The starting design is a 93-residue helical minibinder, modelled against a molybdopterin dinucleotide-binding domain-containing protein from Gemmatimonadaceae.

The target sequence, which may be one domain of that protein: MSPLYKRPQSARPMRVAHFQATRLSDPERGPQVRINADEAKQRMLEDGELVIVEGPRRQQLATLLIDDTLKRGDVAVRDVAGVAPSEIVYILKPDLDAPPEVGRFV

The starting binder: HSSREERRRRLIKRYRRVFENLIEEKYPGYRFGKNIARFIFSQLERKWSRGKARRLLHYLQFQIRNTEDPEEKEMLREFYRRFQRMIRELERQ

Here is the predicted structure of the unmutated complex.
Amino acid sequence: MSPLYKRPQSARPMRVAHFQATRLSDPERGPQVRINADEAKQRMLEDGELVIVEGPRRQQLATLLIDDTLKRGDVAVRDVAGVAPSEIVYILKPDLDAPPEVGRFV
Amino acid sequence: HSSREERRRRLIKRYRRVFENLIEEKYPGYRFGKNIARFIFSQLERKWSRGKARRLLHYLQFQIRNTEDPEEKEMLREFYRRFQRMIRELERQ
């Protein structure tokens, strides 16, 4: 698979704590991840933003929601293929203009 | 800034409106689709390059493959086709 985004070495891992399917009552569909506000702030992510979810097998896009019922280090996933409970994932801000090493030399 | 860059910026903004209207008309409440559109157009409005646009196409193509819901998959395919056409038009500027 061609990488959509190269993960920086400083990226901090998270653990899949909850695994959900889209419910009929949900007003929106599509892949979603939830993390607490501290984890989002640490990664410069905002509520409702598009993020990259990098699991052991693949990278995917998902909508980020902030959920302060979650512990630091935990992520809840909904309809994100290729991840399982207790697996390690990375939640990343997508940015195509600044590869980790090249963009710093401007 | 150049008149070429200004034309490109205007074209990108016009396409953004087209894509947002498409999502609202056919897939109301589809936040993931709106987020994809917002991300793509913010990236292109910030800095256009052919390489970036092609990487965004690959993102979209990969996301389509990972999408199991046929209605969602078809929406993303329509978005891909329109985005590909936009890229070709922008490359001619």

The binder lays helices 2 and 3 across the target's strands and neighboring loops. Its F32, I36 and F39 gather around target L50, while its K52, R55, L56 and Y59 surround target L96. Salt bridges reach target E28 and R29 on one side and target D95 and D97 on the other. Every structure and outcome here is a prediction, with no measured affinity behind it.

## Mutant 1: K52N

K52N is computed to be strongly unfavorable against the starting design. In helix 3, the binder's lysine rests on target L96 and forms a salt bridge with target D97. Asparagine is shorter and uncharged, so it probably does neither job, though the mutant cannot be placed reliably enough to check.

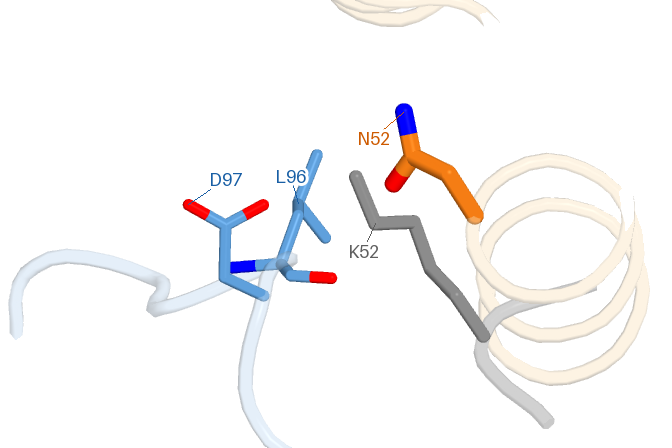
K52N, with the old side chain in gray, the new one in orange, and target L96 and D97 in blue. In every panel, a dashed line is a polar contact in that particular model; the text follows the consensus of the predictions, so the two can differ.

## Mutant 2: H58R

With H58R, the design is more likely to bind, by the model. The histidine in helix 3 only grazes target L4, and the arginine finds no lasting partner on the target, so direct contacts do not explain the gain. The edit is carried forward into the best design so far.

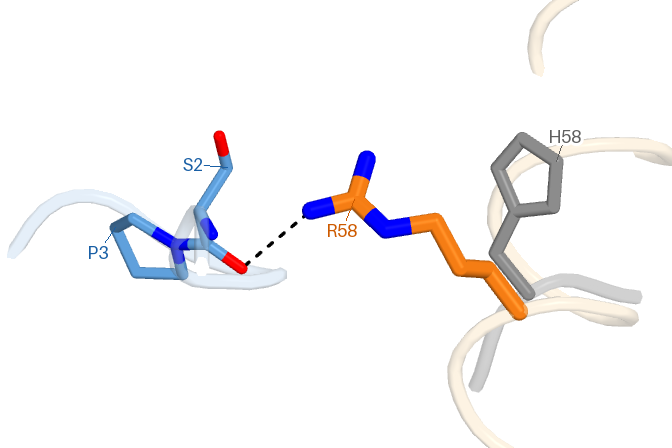
H58R, shown with target S2 and P3.

## Mutant 3: R31Q

R31Q is inferior by the score to the best design so far and is dropped. In that design, this helix 2 arginine brushes target E28, G48, T63 and L65; glutamine holds no steady contact. Binder N35 and Q43 also lose hydrogen bonds to the target backbone. A positive charge near the acidic E28 may help even without a firm salt bridge.

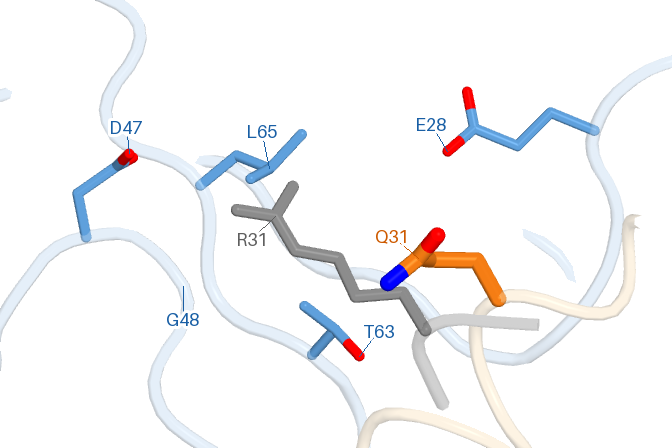
R31Q among target E28, G48, T63 and L65.

## Mutant 4: F32L

F32L is computed to be unfavorable and is set aside. From helix 2, the phenylalanine spans target G30, P31, L50, L61 and A62. The smaller leucine keeps P31, L61 and A62 but gives up the others, and binder R55 loses its hydrogen bond to the backbone of target L4. In this design, those losses seem to go uncompensated.

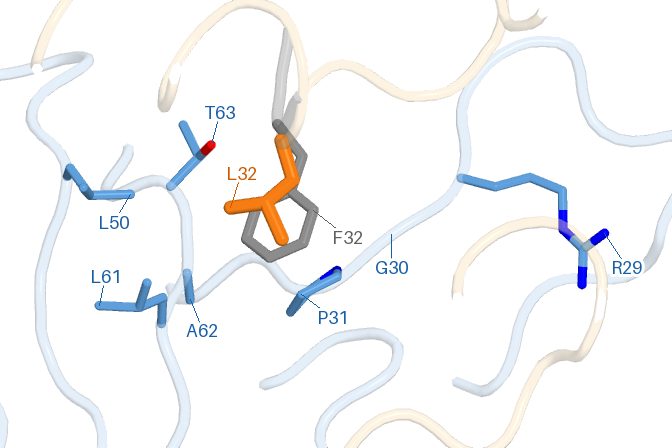
F32L beside target G30, P31, L50, L61 and A62.

## Mutant 5: L56Y

By the model, L56Y is much less likely to bind. Both side chains reach from helix 3 to target L96, but with tyrosine the binder shifts: its N35 loses target G48 and L50, and its F39 leaves target P94. The ring may be too bulky for the space that leucine fills, and leucine stays.

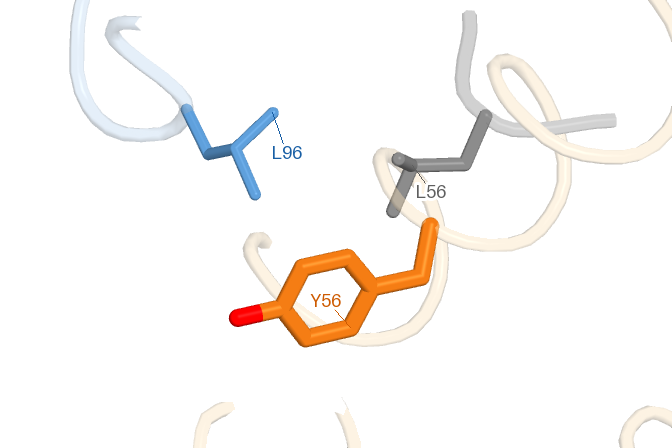
L56Y next to target L96.

## Mutant 6: F39Y

F39Y, which adds a hydroxyl in helix 2, is inferior by the score and is not kept. The ring still lies against target L50 and P94 and now reaches target L96. However, binder N35 and Q43 lose their hydrogen bonds to the target backbone, which may outweigh new contacts with target R29 and R58.

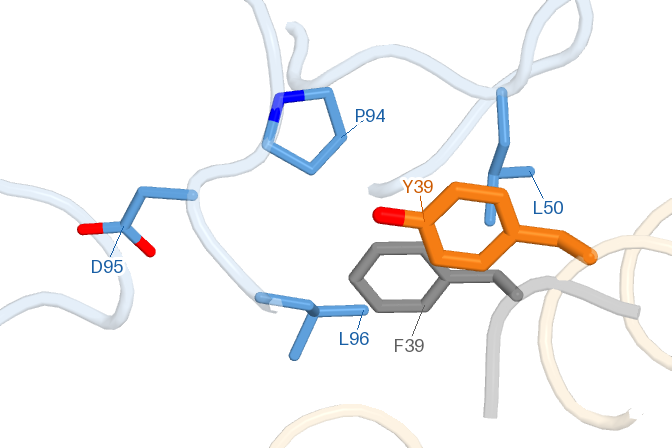
F39Y with target L50, P94, D95 and L96.

## Mutant 7: F32M

F32M is computed to be highly unfavorable and is rejected. The phenylalanine links the target loop at G30 and P31 to the strands at L50, L61 and A62, whereas the methionine mutant has no dependable placement. A flexible, unbranched chain may lack the shape this patch needs.

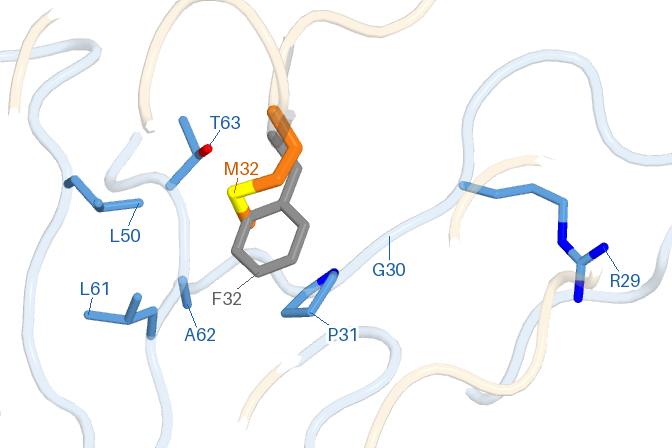
F32M amid target G30, P31, L50, L61 and A62.

## Mutant 8: F39M

The F39M mutant is far inferior by the score, so phenylalanine remains. Methionine keeps target L50 but trades target P94 for L96, and the binder moves. Its N35 and Q43 lose bonds to the target backbone, and its R46 loses the salt bridge to target D95. Together with F39Y, this suggests that a plain aromatic ring seats helix 2 best.

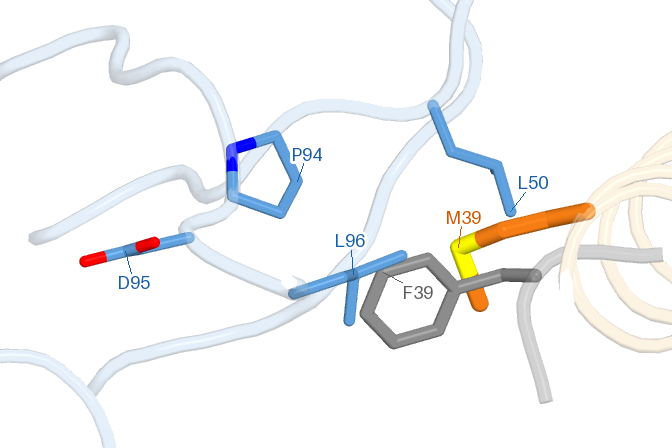
F39M near target L50, P94, D95 and L96.

## Mutant 9: N35F

N35F leaves the design much less likely to bind, by the model, and is discarded. The helix 2 asparagine touches target L50 and hydrogen-bonds to target T63 and the backbone of G48. A phenylalanine side chain can make neither bond, which may be why no convincing complex emerges.

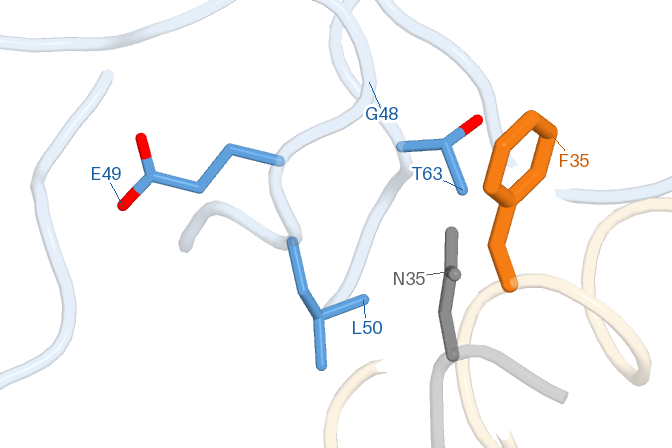
N35F with target G48, E49, L50 and T63.

## Mutant 10: N35W

N35W is computed to be very unfavorable, and asparagine is retained. Tryptophan leans on target G48 and T63 without reproducing the hydrogen bonds to them, and binder Q43 loses its bond to the backbone of target L96. Both aromatic edits point to a site that prefers a small polar group to extra surface.

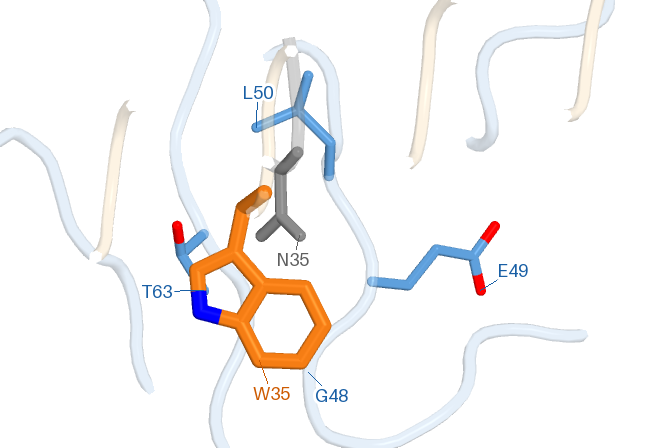
N35W against target G48, E49, L50 and T63.

## Mutant 11: L56N

By the score, L56N is greatly inferior and goes no further. Leucine gives target L96 a hydrophobic partner; with the similarly sized but polar asparagine, the binder's position becomes uncertain. Read alongside L56Y, this suggests that both size and nonpolar character matter here.

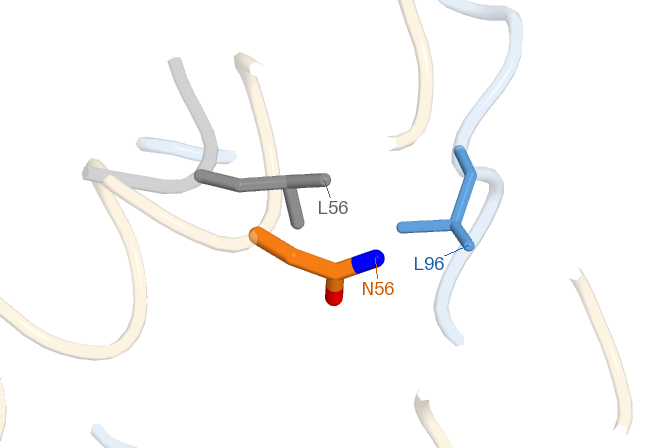
L56N beside target L96.

## Mutant 12: Y59M

Y59M is computed to be strongly favorable. In the best design so far, this helix 3 tyrosine rests only on target L4, while methionine reaches target L4, L61 and F105. Binder F39 also gains target L96 and F105, although binder R55 loses its bond to the target L4 backbone. The flexible chain plausibly lets the hydrophobic surfaces fit more closely. Y59M joins H58R in the best design so far.

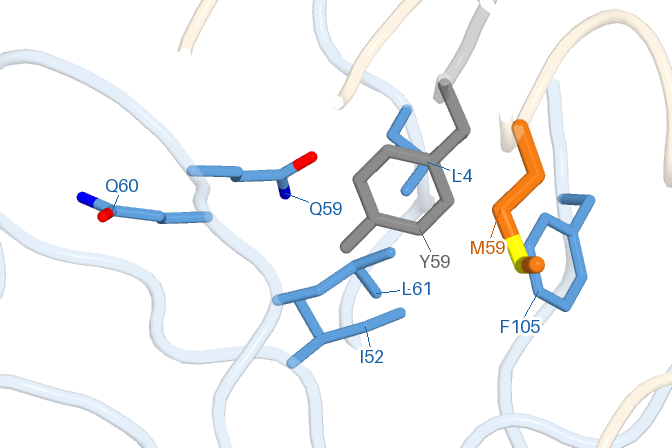
Y59M among target L4, I52, L61 and F105.

## Mutant 13: E71Q

E71Q is about level by the score and is not adopted. The helix 4 glutamate forms a salt bridge with target R29, and glutamine replaces it with a hydrogen bond. A neutral polar partner appears to serve about as well as a charged one.

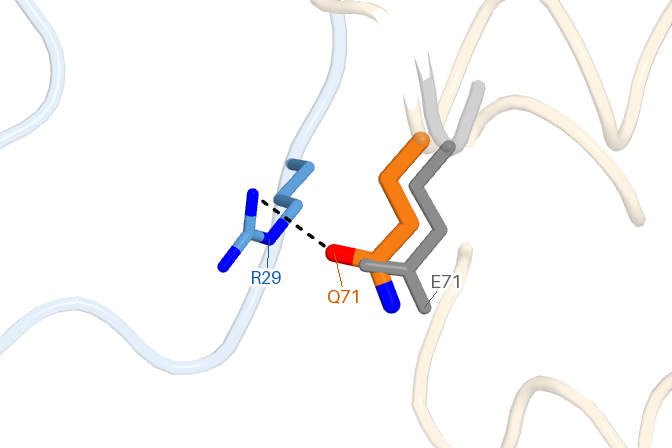
E71Q next to target R29.

## Mutant 14: Y30W

With Y30W, the design is about as likely to bind as before, by the model, so tyrosine stays. This binder loop residue lies against target R29, which tryptophan only skims. Binder E72 also loses its hydrogen bond to the backbone of target G30, suggesting that neither contact is decisive.

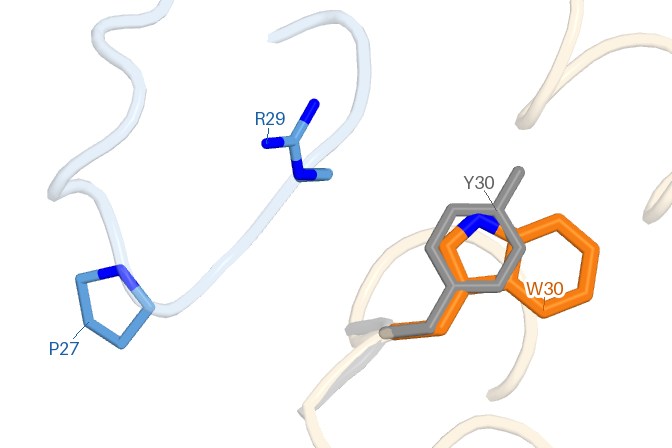
Y30W with target P27 and R29.

## Mutant 15: E72L

E72L is computed to be roughly neutral and is left out. The helix 4 glutamate's bond to the backbone of target G30 gives way to faint leucine contacts with target G30 and P31. A new backbone hydrogen bond between binder G29 and target R29 may make up the difference.

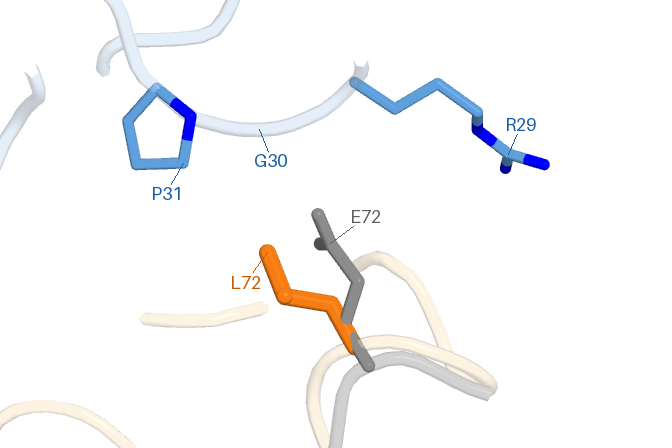
E72L near target R29, G30 and P31.

## Mutant 16: Y30F

Y30F is essentially tied with the best design so far by the score, and is not carried forward. The ring still rests on target R29, so the hydroxyl looks dispensable. Other changes may cancel out: binder G29 gains a backbone bond to target R29, for instance, while binder R31 loses its salt bridge to target E28.

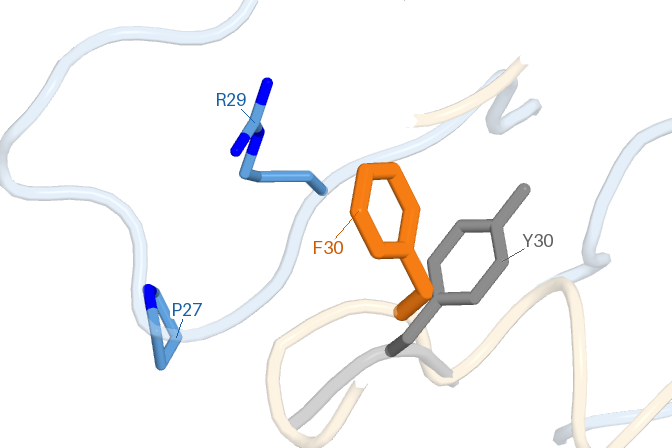
Y30F beside target P27 and R29.

## Mutant 17: R46F

R46F makes the design less likely to bind, by the model, and is dropped. From helix 2, arginine forms salt bridges with target D95 and D97. Phenylalanine still touches D97 but offers no charge to this acidic loop, which probably accounts for the decline.

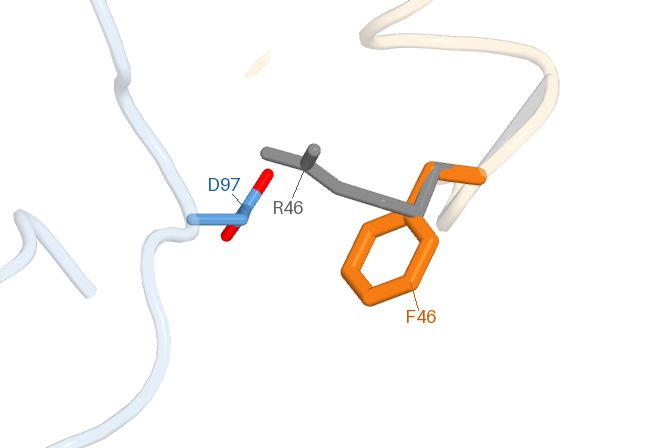
R46F near target D97, with the old binder laid onto the new pose.

## Mutant 18: F32Y

F32Y is far inferior by the score and is rejected. Tyrosine touches the same target residues as phenylalanine, so its own contacts do not explain the drop. Elsewhere, binder F39 loses target L96 and binder F62 loses target Q59. One possibility is that a hydroxyl is costly to bury in this largely nonpolar patch.

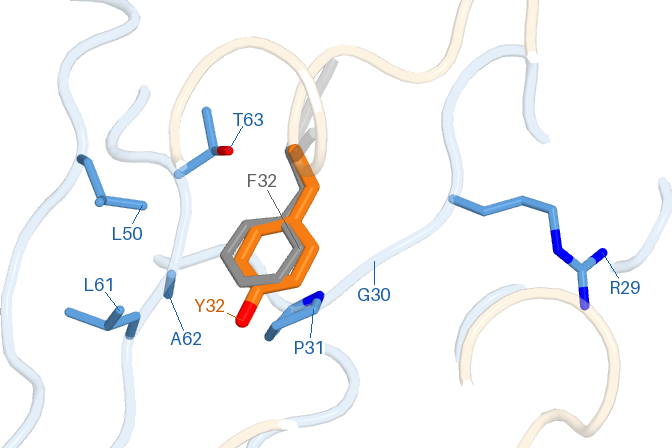
F32Y among target G30, P31, L50, L61 and A62.

## Mutant 19: F32L

F32L, now made with Y59M in place, is computed to be favorable and is kept. Leucine again holds target P31, L61 and A62 while giving up G30 and L50. This time binder I36 gains target L61, binder N35 settles against target T63, and binder G29 bonds to the backbone of target R29, though binder F39 and E72 each lose a contact.

This mutant differs from mutant 4 only by Y59M, so the effect of leucine depends on position 59. Both binder positions touch target L61, and methionine may allow a fit that suits the smaller side chain.

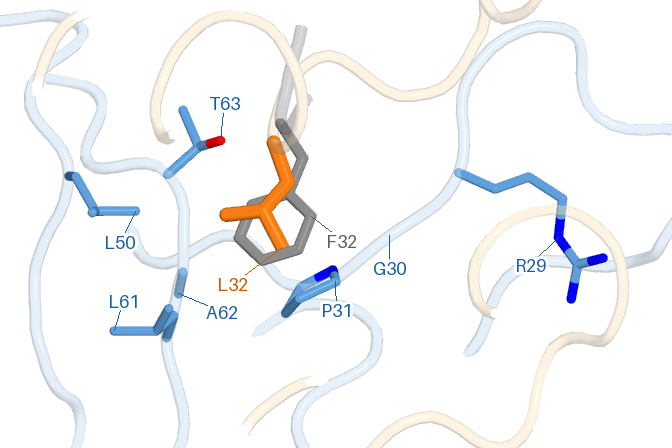
F32L with target R29, P31, L61, A62 and T63.

## The final design

The best design overall carries H58R, Y59M and F32L. It is far more likely to bind than the starting design, by the model, and its interface is predicted with confidence.

Its sequence: HSSREERRRRLIKRYRRVFENLIEEKYPGYRLGKNIARFIFSQLERKWSRGKARRLLRMLQFQIRNTEDPEEKEMLREFYRRFQRMIRELERQ

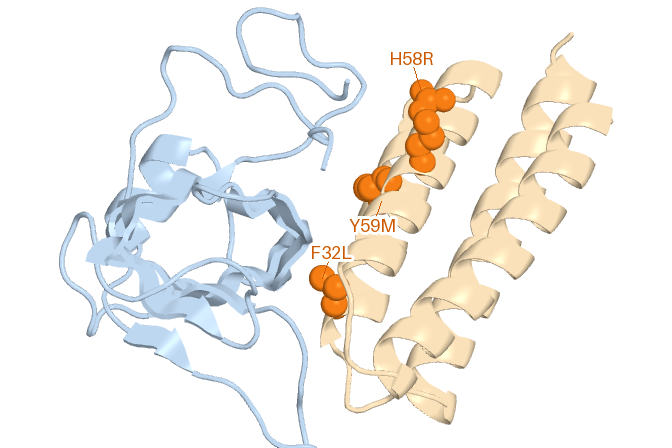
The whole final complex, with the target in pale blue, the binder in pale orange, and side chains that differ from the start as orange spheres.

## What this target wants

The predictions favor a closely fitted hydrophobic center over target L50, L61, L96 and F105. On the binder, that means methionine at 59, phenylalanine at 39 and leucine at 56. Position 32 prefers leucine when 59 is methionine and phenylalanine when it is tyrosine, so the two are best chosen together.

Around that center, the predictions favor binder N35 for hydrogen bonding to target T63, and long, positive side chains facing the acidic loops: binder R46 and K52 by target D95 and D97, and binder R31 near target E28. Arginine is also preferred at binder position 58, without a clear contact to explain it. Binder positions 30, 71 and 72 tolerate the edits tried.

The edits to avoid, by the model, are aromatic rings at binder position 35, methionine or tyrosine at 32 or 39, a bulky or polar residue at 56, and loss of the positive charge at 31, 46 or 52.